Q: A tyrosine in a loop marks the site on this target, a Rieske domain-containing protein from Bacteroidota, possibly just one domain of it. The binder is a nanobody, numbered sequentially along its chain.

Target: MNKNSHLILFIILLNLCCNKDEFNFPDTNVNFFIYPNNPSSEGLHFPGGTLNIEGGVNGIIIFHDYLDNYIAYDRACTNNPLLSCEQVNLDTESVNILKCNCCPSNYLIFDGSVVNGPAQNSLKRYNTSFDGIVLRIFN

Starting nanobody: QVQLQESGGGLVQAGGSLRLSCKASGIIVSRSIMTWYRQAPGKERELVALIQPDGTIITVDSVKGRFTISRDNVQNTVYLEMNNLKPEDTAVYYCNAIDILRREQYWGQGTQVTVSS

Modelled complex:
């Protein structure tokens, strides 16, 4: 009788009982082309600025960071990303903070990390590439 | 040349306190976004606290009330006062500076904090 088979089953059961809730961000296709220097992209002209565009799960926010990179996040708050009110905006009172519209969650714009819950996961970040003229945002 | 030198790490028992220092040269801390990050083994680097040029402080929930970031503009130094330390605070702590005017980022070498249970 193989005692290792009972140990393997016990380990599997412990994993099922002790698994943390896994975060699942909704799937969506993202492939956008933005001209950061065009008048329609005024929010991206200088470091520290942002531009909101349609797309992703609940909109996309583009940040022109202080290192001259462009960072793109889904605006869906990771507390409950399927609720339309769970959408982050740039906080007017706290510099470099994204704040959820309908829960207390706050995020640091530099890397999308949670500053204040109830959210437990960083914002969904999209890939960006910039050739000096065209900014591509994609997954 | 810009340098960030961290010090003050070490081994401490749970419930203890440490004060990390990040002495800067080649930049002015009061005109920079100064950030403490940490990285535990096998985990991604995470934000701990930052202080912005206008004095605004951001501290993550997991250390709020236990950790305090501050700066001394005369010494050109940023501090992280860590109280009521827990084993989960064990990590390498990194000082980071974003010089907004130069649009450049700098990292310190890191200082180890180990909290024993």
């Amino acid at each position: 009788m193989n005692k290792n088979s009972h140990l393997i089953l016990f380990i599997i059961l412990l994993n099922l009982c002790c698994n943390k809730d896994e975060f699942n961000f909704p799937d969506t296709n993202v492939n956008f082309f933005i001209y950061p220097n065009n008048p329609s992209s005024e929010g991206l002209h200088f470091p520290g600025g942002t531009l909101n565009i349609e797309g992703g799960v609940n909109g996309i926010i583009i940040f022109h960071d202080y290192l001259d990179n462009y960072i793109a996040y889904d605006r869906a708050c990771t507390n409950n990303p399927l609720l339309s009110c769970e959408q982050v905006n740039l906080d007017t009172e706290s510099v470099n903070i994204l704040k959820c519209n309908c829960c207390p969650s706050n995020y640091l714009i530099f890397d999308g990390s949670v500053v204040n819950g109830p959210a437990q996961n960083s914002l969904k970040r999209y890939n960006t590439s910039f050739d000096g003229i065209v900014l591509r945002i994609f997954n | 040349q810009v340098q960030l030198q961290e010090s003050g790490g070490g081994l401490v028992q749970a419930g203890g306190s440490l004060r990390l220092s990040c002495k800067a040269s080649g930049i002015i801390v009061s005109r920079s976004i100064m950030t403490w990050y940490r990285q535990a083994p096998g985990k991604e680097r995470e934000l701990v606290a930052l202080i912005q040029p206008d004095g605004t402080i951001i501290t993550v929930d997991s250390v709020k009330g236990r950790f305090t970031i501050s700066r001394d503009n005369v010494q050109n130094t940023v501090y992280l006062e860590m109280n009521n330390l827990k084993p989960e605070d064990t990590a390498v702590y990194y000082c980071n500076a974003i010089d907004i005017l130069r649009r450049e980022q700098y990292w310190g070498q890191g200082t180890q904090v180990t909290v024993s249970s």

How do they meet?

A: All structures and outcomes here are computed, and none has been checked by experiment. The binder's I33 and I100 rest against that tyrosine, the target's Y66, with I33 also reaching F110. Binder residues L47 and L50 cover the target's L108, I58 lies against I97 and V115, and D61 makes a backbone hydrogen bond with V115. Each candidate modifies the running best, initially this design.

Q: What do R103->N and Q105->L do in CDR3?

A: They are predicted to weaken binding greatly. R103 has a salt bridge to the target's D68, and Q105 lies against L67. Asparagine cannot keep that charge pair, but the candidate has no reliable pose, so its contacts are unknown.

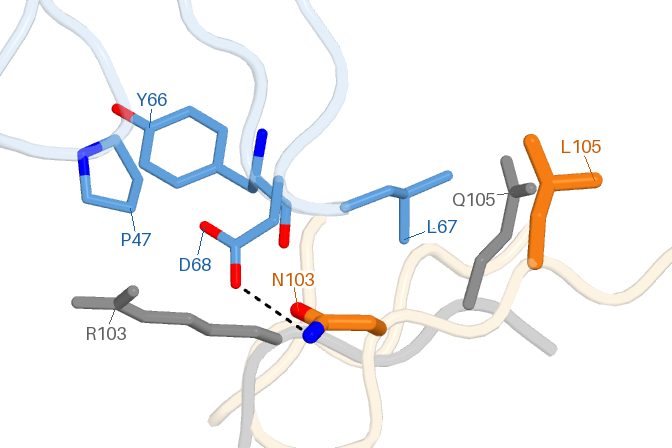
R103->N and Q105->L near the target's P47, Y66, L67 and D68, with old side chains gray, new ones orange and target residues blue. Dashes in these pictures mark polar contacts in a single prediction; some don't hold up in repeat predictions, and the text doesn't count them.

Q: And I98->W with Q105->E, also in CDR3?

A: The modelled interaction gets much weaker. I98 only grazes the target's Y66 and L67. Tryptophan might crowd them, or glutamate might be repelled by D68, but the pose is too uncertain to tell.

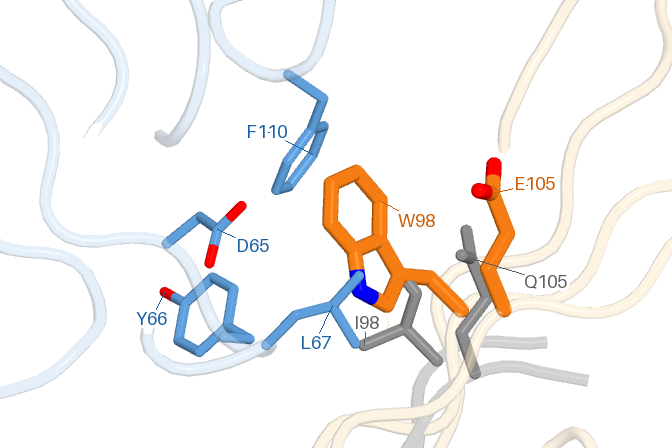
I98->W and Q105->E near the target's D65, Y66, L67 and F110.

Q: How about I100->V and E104->W in the same loop?

A: The pair is predicted to be strongly deleterious. Valine still meets the target's Y66, and tryptophan skims L67 as glutamate does, so the contacts leave the loss unexplained.

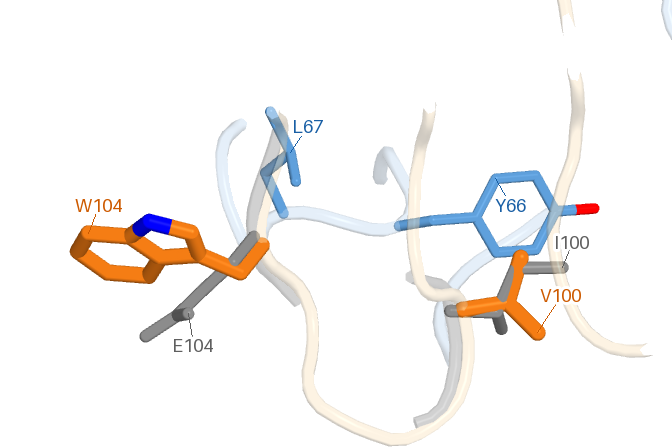
I100->V and E104->W near the target's Y66 and L67, with the old binder overlaid on the new pose.

Q: What of Q52->L in CDR2, with I98->L?

A: This is predicted to impair binding. L98 sits more closely against the target's Y66 and L67, but R103 leaves P47. L52 gives up glutamine's hydrogen bonds to N96 and the V95 backbone for faint contact with N96 and F110, possibly a poor trade.

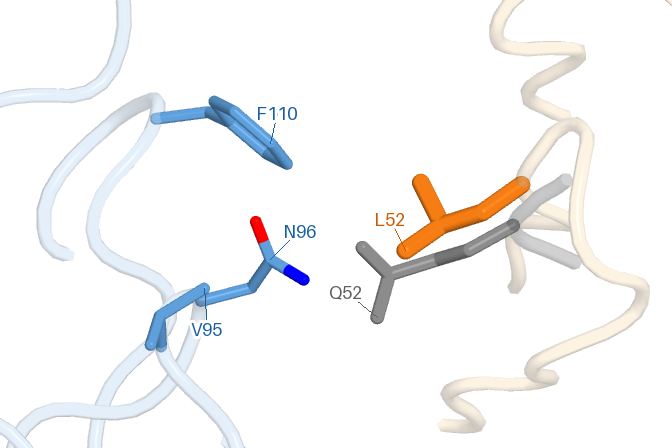
Q52->L near the target's V95, N96 and F110.

Q: And I33->M in CDR1, with D54->I in CDR2?

A: The modelled interaction gets weaker. M33 keeps the target's F110 but loses Y66, while I54 drops aspartate's marginal contact with V95. Either change could be responsible.

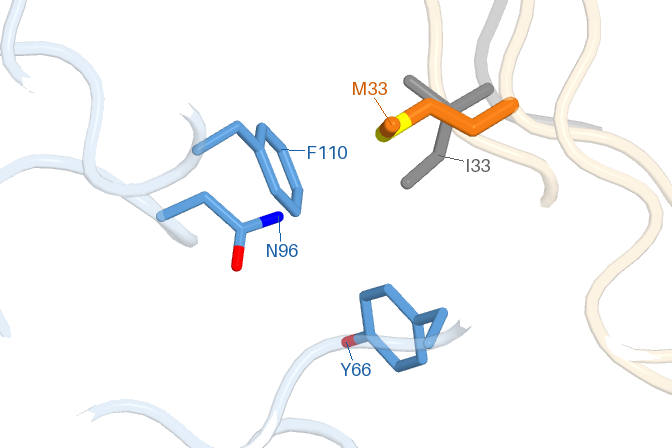
I33->M near the target's Y66, N96 and F110.

Q: What about R103->W and Q105->D?

A: They are predicted to impair binding severely, and no dependable pose emerges. Removing a positive charge and adding a negative one plausibly suits the target's acidic D68 poorly.

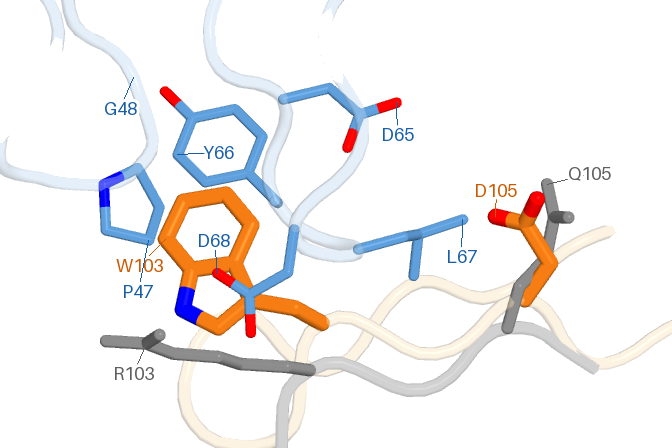
R103->W and Q105->D, overlaid on the earlier pose, near the target's P47, Y66, L67 and D68.

Q: How do I98->R and I100->L fare?

A: They are predicted to strengthen binding, and become part of the running best. R98 settles against the target's L67, probably through its long hydrocarbon stem, while L100 only brushes Y66 and L67.

Elsewhere, the binder's Y37 gains a hydrogen bond to D111, L47 reaches S113 and R103 reaches L67. The binder loses I33's contact with Y66, R103's with P47 and Q52's bond to V95. The benefit may come from this wider adjustment.

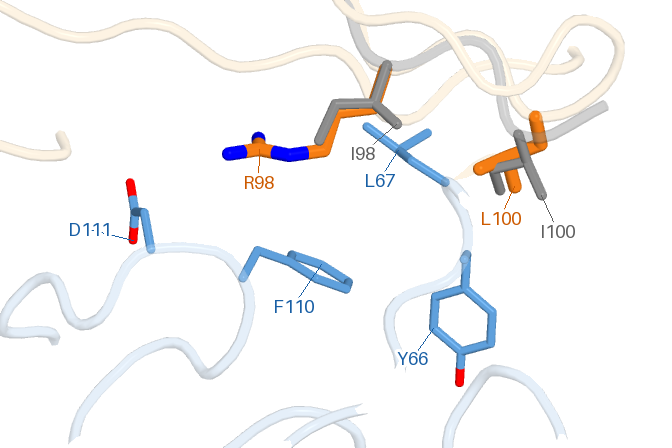
I98->R and I100->L near the target's Y66, L67, F110 and D111, with the old binder overlaid on the new pose.

Q: And L50->Y in CDR2, with Q105->M?

A: These are predicted to weaken binding. Y50 keeps the target's L108 and adds F110, and position 105, by now only grazing L67, stays marginal. The contacts offer no clear cause.

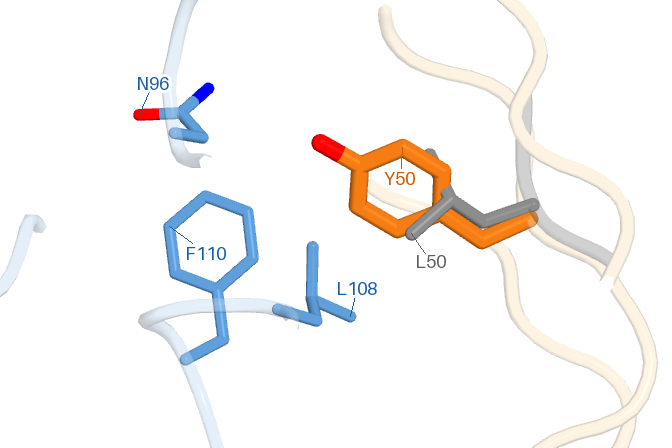
L50->Y near the target's N96, L108 and F110.

Q: What about R31->L in CDR1, with R103->K?

A: The modelled interaction gets stronger, and both substitutions are carried forward. Position 31 has no lasting target contact either way. K103 stays against the target's L67 and trades the D68 salt bridge for a hydrogen bond to the Y66 backbone. That salt bridge thus appears dispensable, though lysine cannot be credited alone.

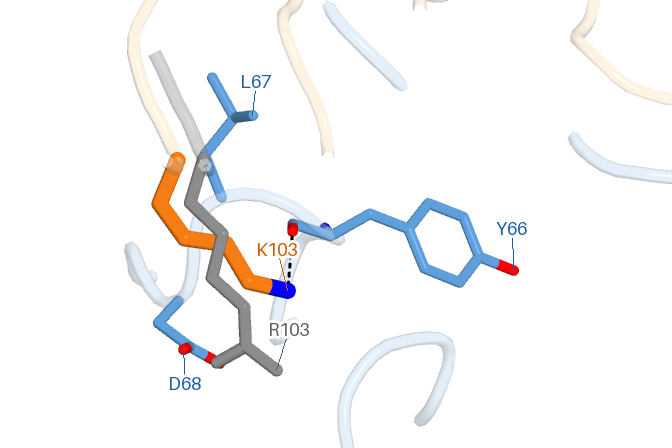
R103->K near the target's Y66, L67 and D68.

Q: How about R98->I and L101->P in CDR3?

A: They are predicted to be highly deleterious. I98 only skims the target's Y66 and L67, and the pose shifts. New contacts form from I33 to Y66, K103 to D68 and Q105 to L67, but Y37 loses contact with D111, L47 leaves S113 and K103 loses its backbone bond. Position 101 stays off the target, although proline could reshape the loop.

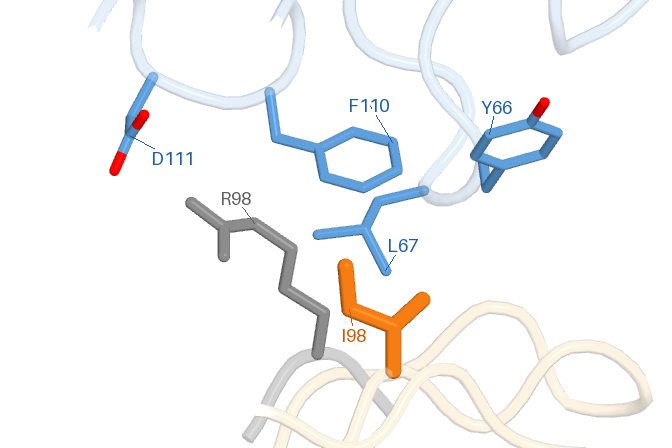
R98->I near the target's Y66, L67, F110 and D111.

Q: And I28->L in CDR1, with Q52->M?

A: This is predicted to improve binding, and gives the new running best. Position 28 makes no stable contact before or after. M52 exchanges the hydrogen bond to the target's N96 for contact with F110. Longer and more flexible than the leucine tried earlier, methionine may reach that ring more easily, though neither is tested alone.

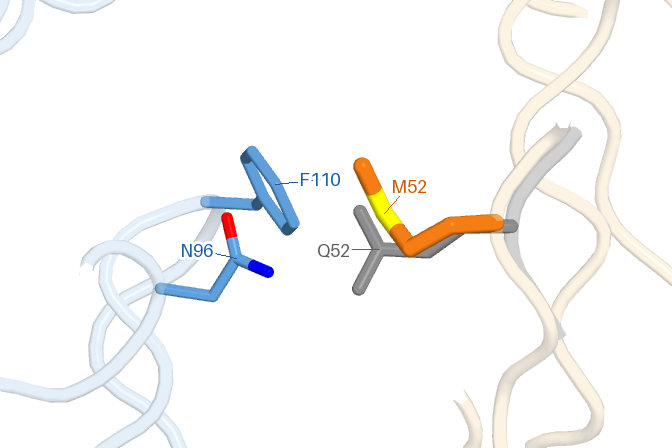
Q52->M near the target's N96 and F110.

Q: What do L50->R and L100->F do?

A: The modelled interaction gets far weaker, with no trustworthy pose. In the running best, L50 lies against the target's L108 and F110, and L100 against Y66. A charge on that hydrophobic patch could be costly, as could a bulkier side chain beside Y66.

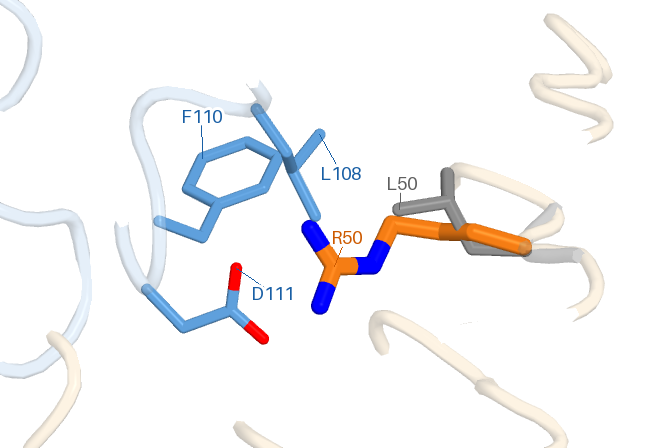
L50->R, overlaid on the earlier pose, near the target's L108, F110 and D111.

Q: And L50->Y with K103->M?

A: They are predicted to weaken binding sharply. Y50 retains the target's L108 but loses F110. M103 touches L67 and D68, yet lacks lysine's amino group, and the bond to the Y66 backbone disappears. Both losses may contribute.

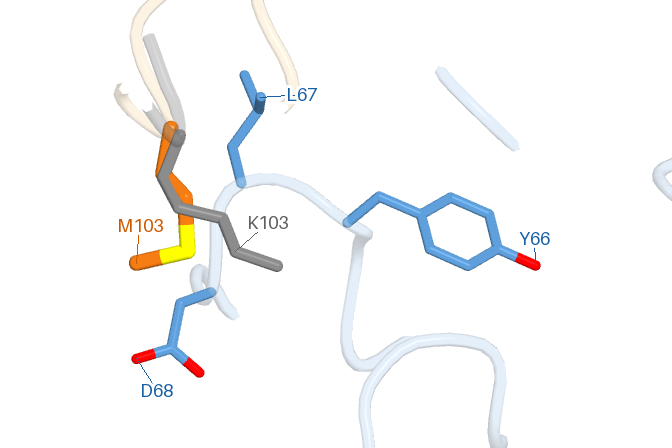
K103->M near the target's Y66, L67 and D68.

Q: What of T59->I in CDR2, with E104->W?

A: The pair is predicted to be neutral, so the running best stands. Old and new side chains alike merely brush the target's V115 and L67, respectively. Tryptophan's apparent tolerance here hints that I100->V drove the earlier loss, although the background differs.

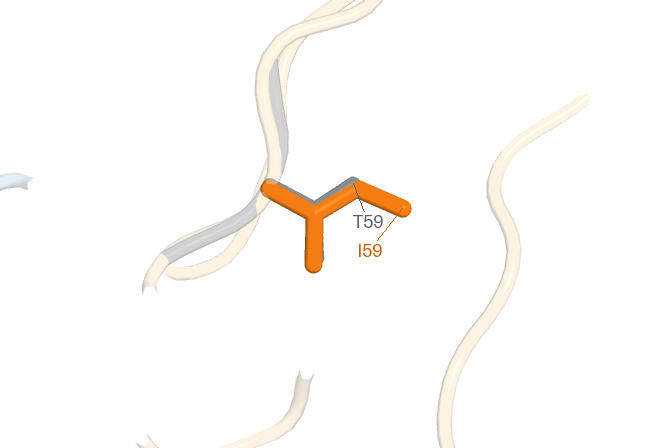
T59->I, with no target residue close enough to be drawn.

Q: How do K103->N and E104->I fare?

A: They are predicted to impair binding substantially. N103 keeps the target's L67 but loses the Y66 backbone bond, perhaps because it is too short. Position 104 still just skims L67.

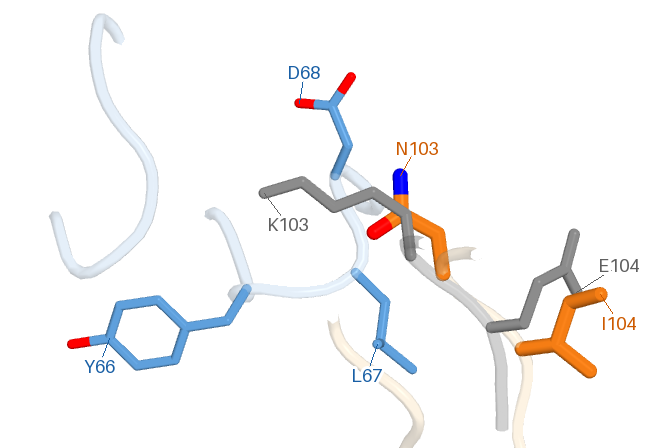
K103->N and E104->I near the target's Y66, L67 and D68.

Q: And R98->N with E104->F?

A: This is predicted to be deleterious. N98 still meets the target's L67, and F104 remains peripheral. Arginine's length or charge may matter, but the contacts do not show why.

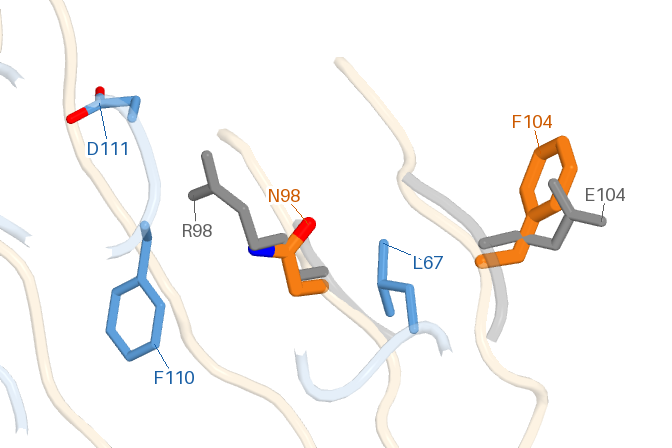
R98->N and E104->F near the target's L67, F110 and D111.

Q: Which design comes out best overall?

A: The one carrying I28->L, R31->L, Q52->M, I98->R, I100->L and R103->K. It is predicted to bind far more strongly than the start, with a confidently modelled interface.

Final nanobody: QVQLQESGGGLVQAGGSLRLSCKASGILVSLSIMTWYRQAPGKERELVALIMPDGTIITVDSVKGRFTISRDNVQNTVYLEMNNLKPEDTAVYYCNARDLLRKEQYWGQGTQVTVSS

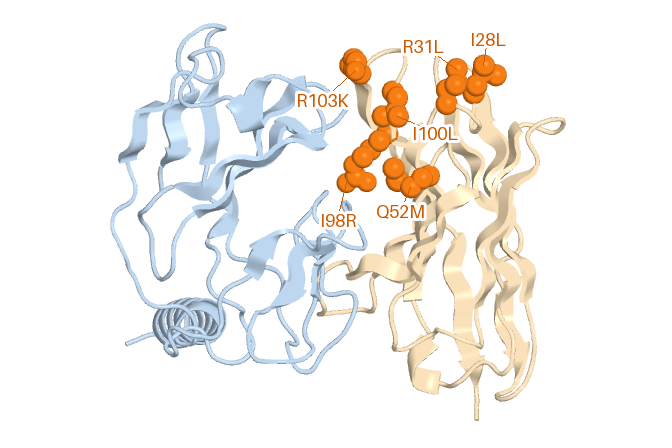
The whole final complex, with the target pale blue, the binder pale orange and side chains that differ from the start as orange spheres.

Q: What does this target want from a binder?

A: The predictions favor aliphatic side chains over the target's L108 and F110, supplied by the binder's I33, L47, L50 and M52. At the target's Y66 and L67, they favor leucine at binder position 100 and long, positive side chains at 98 and 103, with K103 bonding to the Y66 backbone. The best design also holds the target's D111 through a hydrogen bond from Y37, and V115 through I58 and the backbone of D61.

The predictions argue against tyrosine or arginine at binder position 50, uncharged residues at 103, and giving up arginine at 98. Hydrophobic substitutions at the peripheral positions 59, 104 and 105 bring no predicted gain. Since the substitutions all come in pairs, each single-position preference remains an inference.